The target is the signal recognition particle 19 kDa protein from a Thermoplasmatota archaeon.

Target sequence: MVRKERKTWIIYPEYFDKSKSRSEGRRVPTELSVSSPKLKEIGAILDSLDIPNRLEKYQHHPASWYEGNGRVFIPKQKGSKQEILKIIAEKLKERKKEQ

Starting nanobody, numbered sequentially along the chain: QVQLVESGGGLVQPGGSLRLSCAASGSDLSFGIRGWYRQAPGKQRELVAHISSRGVTKYADSVKGRFTISRDNAKNTVYLQMNSLKPEDTAVYYCNEKQIVDDADGYDGGYVEDSWGQGTQVTVSS

The two are predicted to dock like this:
């Protein structure tokens, strides 16, 4: 049995990029941001959170259209989009601190 | 549409092993998070294990160390190796897959497909 119900949110790697201003696409505070966030890292984090996801490579963030860093679709989560963005950002920082 | 077919259930003694298979078929075979849930009579369906398209696994605490989930992308099949089986593992085991379908409506046009198999009985009994 197949159900087609929950709509999705789109998440861009630039949302978490310390090198980006808000107008360039960053959506979390700089202290929660990381250097060079990668689409595959975001996908792995979403898997660990039990969140279905679909990665699309070579898509441009609207504000950073020239970079082509891809995007990911996830089901709309309970709560706000900002809440899930902060969770992802924290996990990205955890992965990066060992570098 | 994705169709999920389970196999490999049966009757086994305590301490024994079984391997469940979940093969997917359909015209567009996208992998999502695929896994196994189980339901014993009179109980709610519970997650046993699942695996992402990238190989990230998660297990219920009650099966950690005894069950192993794996995938074979060429066959579009997910396996559950069940070792050290206990009577408490007796249940119908259902394959499930959740995946994102992009319907091309722009930035917010995707949706979730949630697919279930018909189930396979596992009975652990002396």
């Amino acid at each position: 049995m197949v159900r087609k119900e929950r709509k999705t949110w789109i998440i861009y790697p630039e949302y978490f990029d310390k090198s980006k201003s808000r107008s360039e696409g960053r959506r979390v505070p700089t202290e929660l941001s990381v250097s060079s966030p990668k689409l595959k890292e975001i996908g792995a984090i979403l898997d660990s959170l039990d969140i279905p996801n679909r990665l699309e490579k070579y898509q441009h963030h609207p504000a950073s259209w020239y970079e082509g860093n891809g995007r990911v679709f996830i089901p709309k989560q309970k709560g706000s989009k900002q809440e899930i963005l902060k969770i992802i950002a924290e996990k990205l920082k955890e992965r990066k601190k060992e570098q | 549409q994705v169709q999920l077919v389970e196999s490999g259930g049966g009757l086994v003694q305590p301490g024994g092993s079984l391997r469940l298979s979940c093969a997917a078929s359909g015209s567009d075979l996208s992998f999502g998070i695929r896994g196994w849930y189980r339901q014993a009579p009179g109980k709610q369906r519970e997650l046993v294990a699942h695996i992402s398209s990238r190989g990230v696994t998660k297990y219920a605490d009650s099966v950690k160390g005894r069950f192993t989930i794996s995938r074979d992308n060429a066959k579009n099949t997910v396996y559950l190796q069940m070792n050290s089986l206990k009577p408490e593992d007796t249940a119908v085991y259902y394959c499930n897959e959740k995946q994102i379908v992009d319907d091309a409506d722009g930035y917010d046009g995707g949706y979730v497909e949630d697919s279930w198999g018909q189930g396979t009985q596992v009975t652990v009994s002396s």

Every structure and every effect on binding described here is a computational prediction, not a measurement.

Problem: The starting nanobody is the first parent. Its Ile100, in CDR3, rests against the target's Thr8, Pro52, Asn53, Arg54 and Pro75. What does I100V do?

Solution: Predicted affinity is essentially unchanged. Valine, one carbon shorter, gives up Thr8 but keeps the other neighbors, which seems sufficient in this pose. The parent keeps isoleucine.

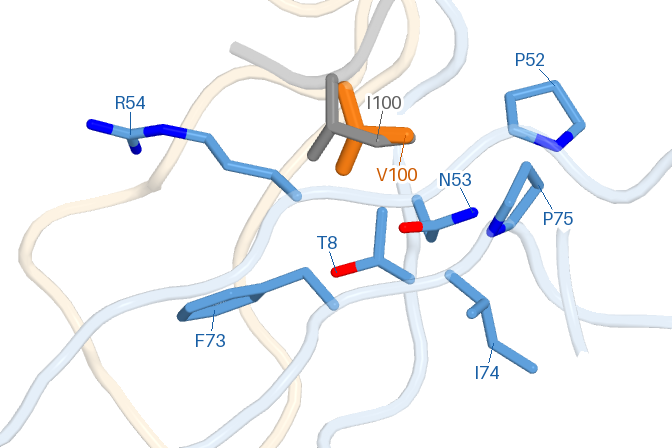
I100V with target residues including Thr8, Pro52 and Pro75; in the close-ups, the old side chain is gray, the new one orange and the target blue. Dashes in these pictures mark polar contacts in a single prediction; the description keeps to bonds found in a majority of the models.

Problem: Val56, in the binder's CDR2, lies against Asp47 on a target helix. How does the V56T mutant compare?

Solution: It is predicted to bind about as well and is not adopted. Threonine still meets Asp47, probably because it has nearly the shape of valine. Elsewhere, binder Ile100 gains contact with target Ile74, while binder Ser52 and Lys98 pack less closely.

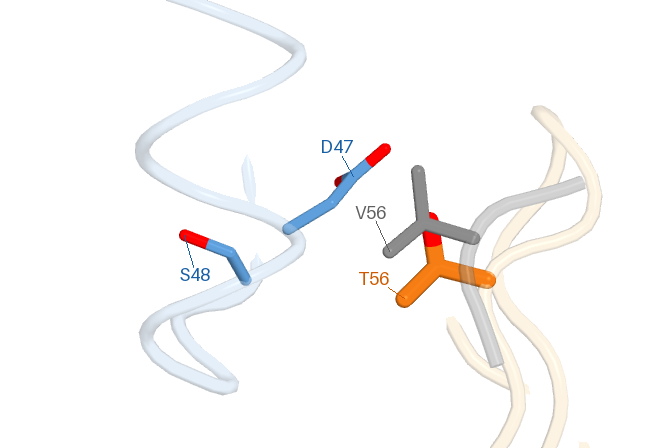
V56T beside the target's Asp47 and Ser48.

Problem: The binder's Arg54, in CDR2, forms a salt bridge with target Asp47, hydrogen-bonds to Asn53 and the Gly43 backbone, and touches Gly43 and Leu55. What follows from R54Y?

Solution: Predicted affinity decreases sharply, and no reliable complex emerges. Tyrosine lacks the positive charge and multiple hydrogen-bond donors of arginine, so it probably cannot tie these target residues together.

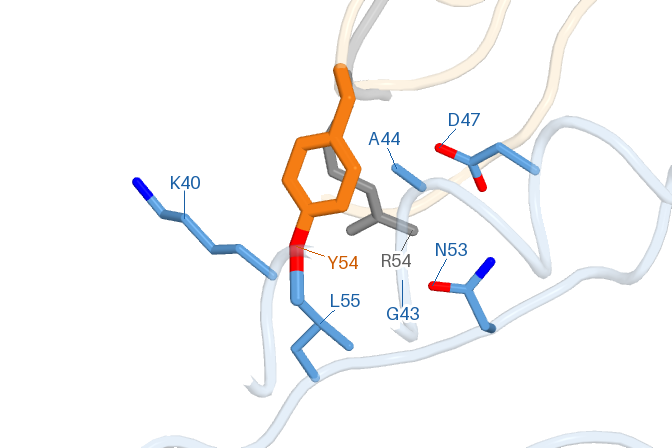
R54Y with the target's Gly43, Asp47, Asn53 and Leu55.

Problem: Ser52, also in CDR2, sits against target Asp47 and hydrogen-bonds to it. What is the effect of S52L?

Solution: The substitution is computed to be strongly unfavorable, leaving the binder's placement uncertain. Leucine would put a branched hydrocarbon beside a carboxylate with no hydrogen bond to offer, a likely mismatch for this acidic surface.

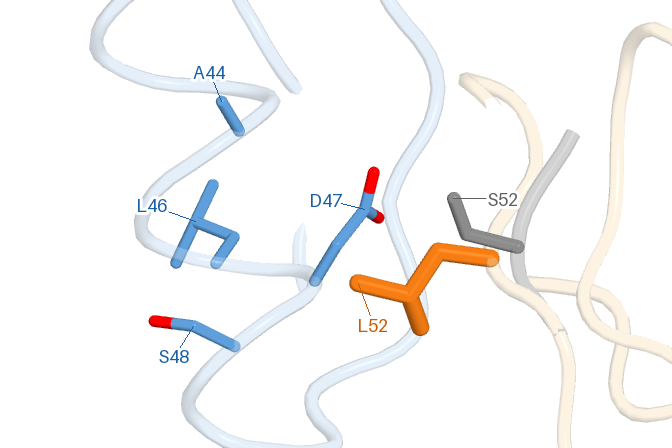
S52L laid onto the parent's pose, near the target's Leu46, Asp47 and Ser48.

Problem: Tyr111, in CDR3, leans on Lys4 near the target's N-terminus. How does Y111K fare?

Solution: The mutant is predicted to bind better and becomes the parent. Lys111 only grazes target Lys7 and Thr8, but the pose shifts. Binder Tyr107 now meets Arg6, Asp108 makes a backbone hydrogen bond with Arg6, and Ile100 reaches Ile74, while Glu113 leaves Val2. The gain probably comes from this resettling of CDR3, since lysine has no obvious attraction to such a basic stretch.

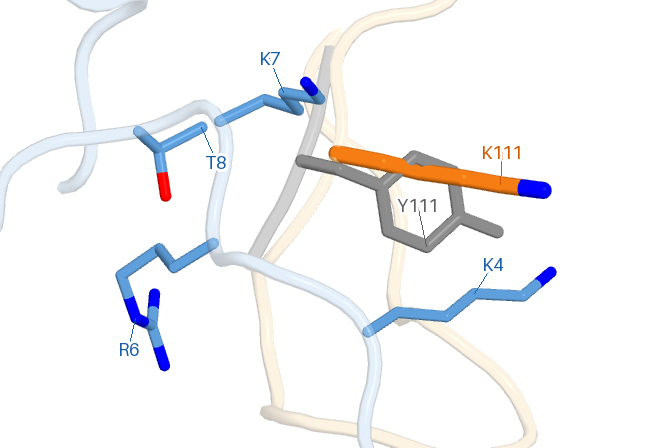
Y111K with the target's Lys4, Arg6, Lys7 and Thr8.

Problem: The binder's neighboring Val112 lies on target Pro75. What happens with V112T?

Solution: The mutant is predicted to bind far worse, with no dependable docking arrangement. Threonine keeps the shape but trades a methyl for a hydroxyl, which suggests that the proline ring needs a nonpolar partner. The same exchange is tolerated at binder position 56, where the neighbor is an aspartate.

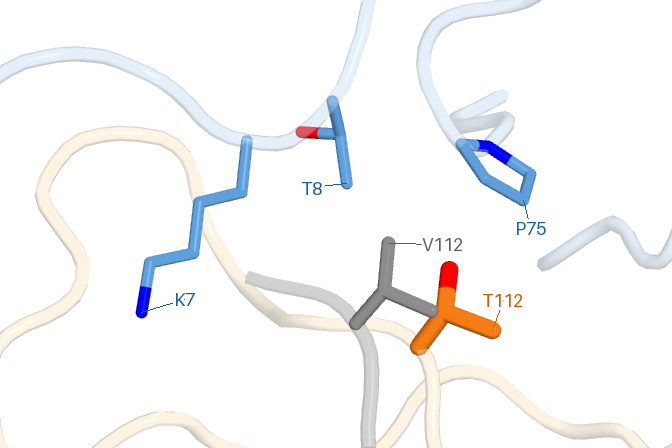
V112T with the target's Lys7, Thr8 and Pro75.

Problem: Lys98, in CDR3, only brushes target Pro52. What does K98W bring?

Solution: Predicted affinity decreases steeply, and the complex cannot be placed with confidence. So light a contact hardly explains the loss. The rigid indole may crowd the interface or disturb the base of CDR3.

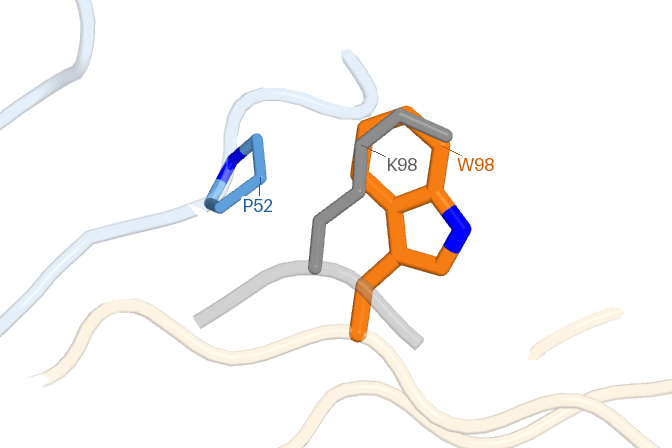
K98W next to the target's Pro52.

Problem: Asp105, in CDR3, makes only glancing contact with target Lys4. How does D105Y compare with the parent?

Solution: It is computed to be unfavorable. Tyrosine reaches target Met1, and binder Ile33 and Val56 pick up Ile51 and Ser48. However, Tyr107 and Asp108 lose their hold on Arg6, and Ile100 loses a backbone hydrogen bond to target Arg54. The new packing apparently does not repay the loosening of CDR3.

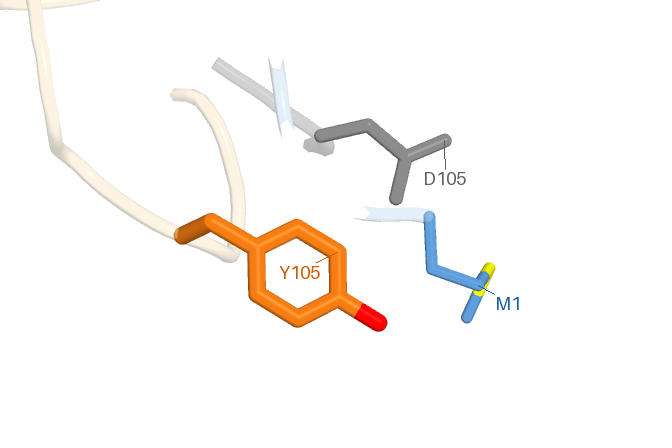
D105Y near the target's Met1, with the old binder laid onto the new pose.

Problem: In the parent carrying Y111K, Ile100 touches the target's Thr8, Asn53, Arg54, Phe73, Ile74 and Pro75 and makes a backbone hydrogen bond to that Arg54. What does I100V do in this setting?

Solution: Here predicted affinity decreases. Valine meets only Pro52, Asn53 and Arg54, the hydrogen bond is gone, and binder Tyr107 and Asp108 let go of Arg6. The shifted pose seems to use the full reach of isoleucine, so a substitution that is neutral in one parent can be costly in another.

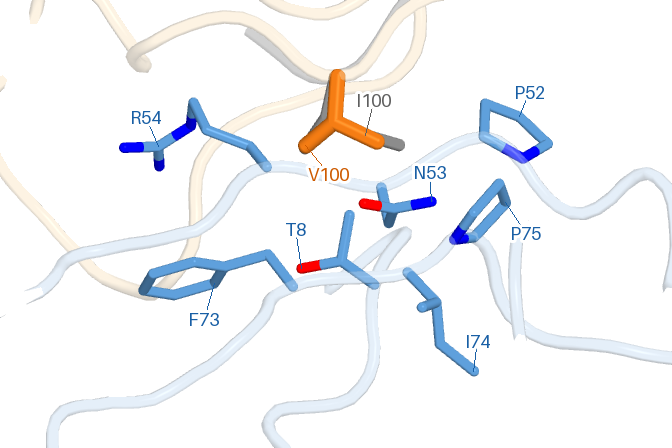
I100V with target residues including Arg54, Phe73, Ile74 and Pro75.

Problem: Binder Val56 still rests on target Asp47. What is the result of V56I?

Solution: The mutant is predicted to bind worse. Isoleucine keeps the Asp47 contact and adds no other, while the backbone hydrogen bonds from binder Ile100 to target Arg54 and from Asp108 to Arg6 disappear. Given the tolerance for threonine, extra bulk may be nudging the binder, though the local contacts do not show how.

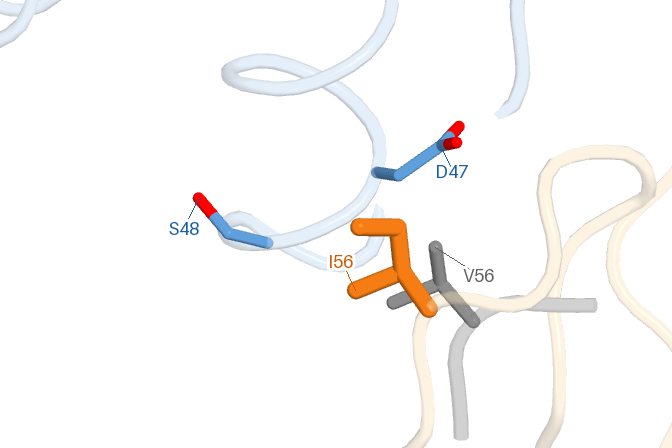
V56I beside the target's Asp47 and Ser48.

Problem: Tyr107, in CDR3, lies against target Arg6. How does Y107V fare?

Solution: The substitution is computed to be unfavorable. Valine touches both Lys4 and Arg6, but binder Gly109 and Ile100 lose backbone hydrogen bonds to target Arg6 and Arg54, respectively. An aromatic ring may be a better partner for arginine and a better support for the loop.

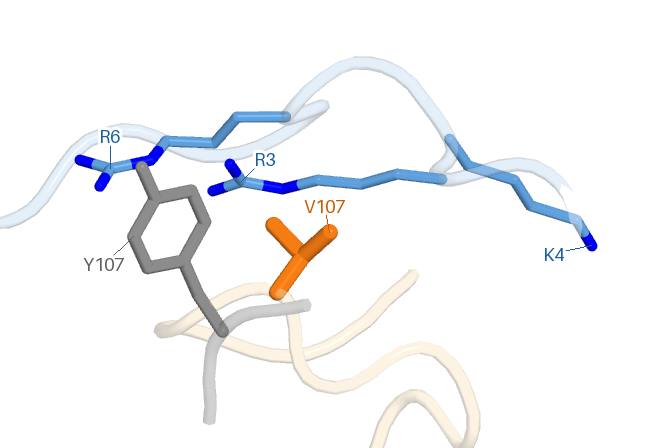
Y107V with the target's Arg3, Lys4 and Arg6.

Problem: Binder Asp105 remains at the edge of target Lys4. What does D105S do?

Solution: Predicted affinity decreases. Serine finds no lasting partner, and although binder Val56 gains Ser48, the same CDR3 contacts with target Arg6 and Arg54 vanish as with tyrosine. Since both a large and a small neutral residue cost something, aspartate may contribute through its charge near the basic N-terminal segment or by shaping the loop.

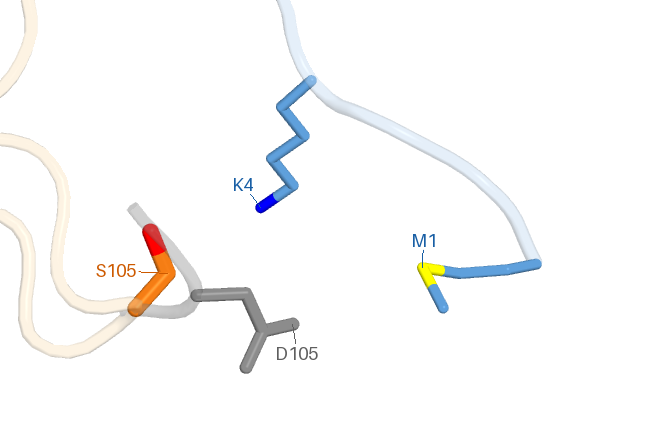
D105S with the target's Met1 and Lys4.

Problem: Gly109, in CDR3, makes backbone hydrogen bonds with target Arg6 and Thr8. What follows from G109S?

Solution: The mutant is predicted to bind much worse, and no trustworthy pose is found. Glycine allows close approach and backbone angles that other residues resist, either of which may be needed for these bonds.

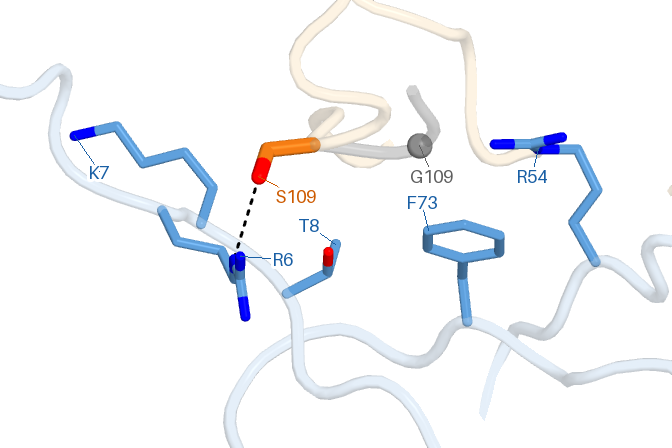
G109S with target residues including Arg6, Lys7 and Thr8.

Problem: Asp102, in CDR3, forms a salt bridge with the target's Arg54. What is the effect of D102R?

Solution: It is computed to be highly unfavorable. The new arginine pairs with target Glu56 but also sits near the like-charged target Arg54. Binder Asp103 gains a salt bridge to Lys4, while Tyr107 and Gly109 lose their contacts with Arg6. Turning an attraction into a repulsion, and unsettling the loop, probably outweighs the new pairings.

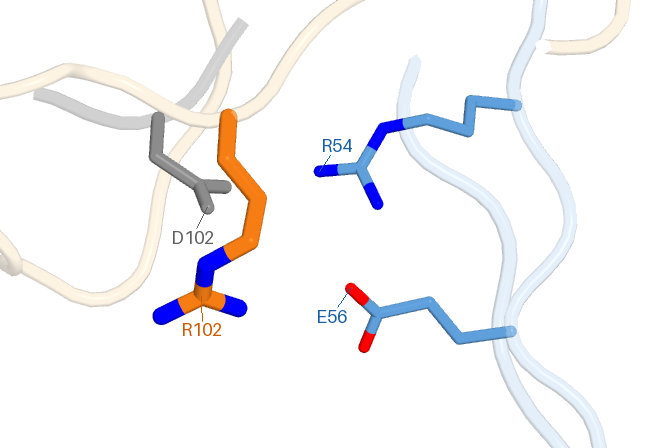
D102R with the target's Arg54 and Glu56.

Problem: Asp108, in CDR3, makes a backbone hydrogen bond with target Arg6 and lies near Glu56, another negative charge. What is the effect of D108R?

Solution: Predicted affinity increases, and this mutant becomes the parent. Arginine keeps the backbone bond and settles against Glu56 in a salt bridge, despite the nearby target Arg54 and Arg71. Unlike the reversal at position 102, this one relieves a repulsion without sacrificing a salt bridge, which likely explains the difference.

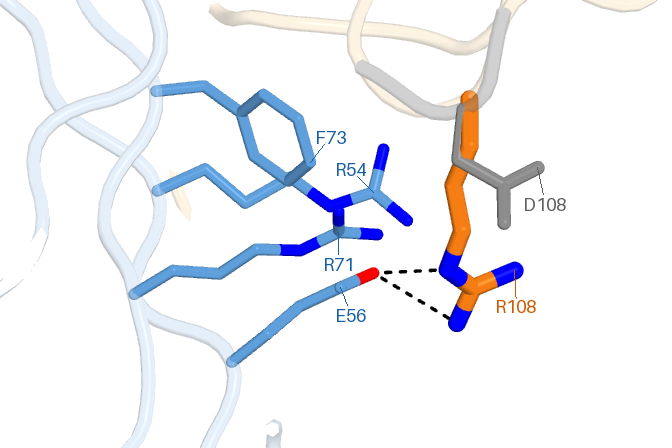
D108R with the target's Arg54, Glu56, Arg71 and Phe73.

Problem: The binder's Arg54 still pairs with target Asp47 and hydrogen-bonds to Gly43 and Asn53. How does R54L compare?

Solution: The mutant is predicted to bind far worse and has no well-defined position on the target. Leucine can make none of those polar bonds. Together with the tyrosine result, this points to the guanidinium group as the important feature.

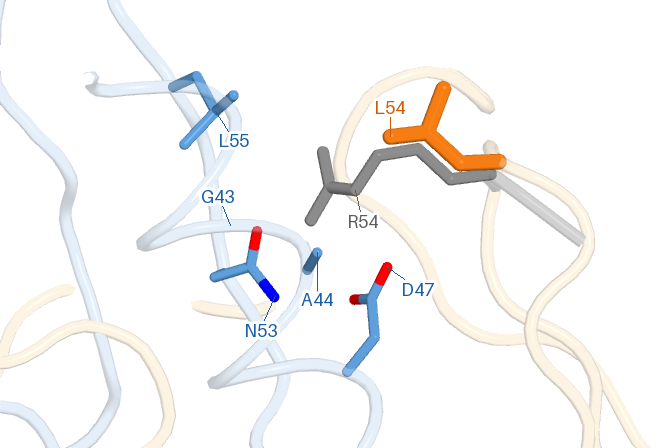
R54L laid onto the parent's pose, with the target's Gly43, Asp47, Asn53 and Leu55.

Problem: Binder Ser52 still touches and hydrogen-bonds to target Asp47. What happens with S52H?

Solution: The substitution is computed to be favorable and is kept. Histidine lies against both Asp47 and Asp50 and hydrogen-bonds to Asp50, while binder Ile100 gains contact with Pro52. Size alone is therefore unlikely to explain the leucine result. This site seems to accept a larger residue that can donate a hydrogen bond.

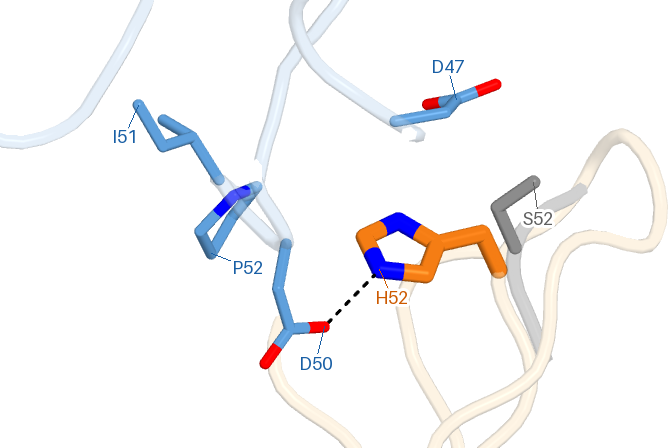
S52H with the target's Asp47, Asp50, Ile51 and Pro52.

The best design carries Y111K, D108R and S52H. It is predicted to bind far better than the starting nanobody, with a confidently modelled interface.

Final sequence: QVQLVESGGGLVQPGGSLRLSCAASGSDLSFGIRGWYRQAPGKQRELVAHIHSRGVTKYADSVKGRFTISRDNAKNTVYLQMNSLKPEDTAVYYCNEKQIVDDADGYRGGKVEDSWGQGTQVTVSS

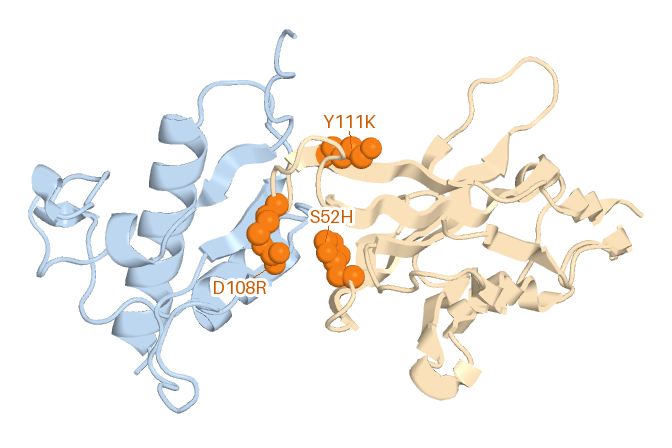
The final complex, with the target pale blue, the binder pale orange and the side chains that differ from the start as orange spheres.

Against the target's acidic Asp47 and Asp50, the predictions favor hydrogen-bond donors and positive charge in CDR2. Arginine at binder position 54 and histidine at 52 suit this surface, with His50 and Lys58 also engaging Asp50. Position 56 does best with a compact side chain, valine in the final design.

Around the target's Pro52, Phe73, Ile74 and Pro75, the predictions favor nonpolar packing from binder Ile33, Ile100 and Val112. The neighboring charges call for individual partners: aspartate at binder 102 for target Arg54, and arginine at 108 for target Glu56. Along target Arg6 to Thr8, CDR3 holds on through backbone hydrogen bonds from Arg108, Gly109 and Gly110, apparently supported by Asp105, Tyr107 and Lys111.

The changes the predictions argue against are replacing the binder's Arg54 or Gly109, putting leucine at 52, adding bulk at 56 or 98, shortening Ile100 in the shifted pose, making 112 polar and reversing the charge at 102.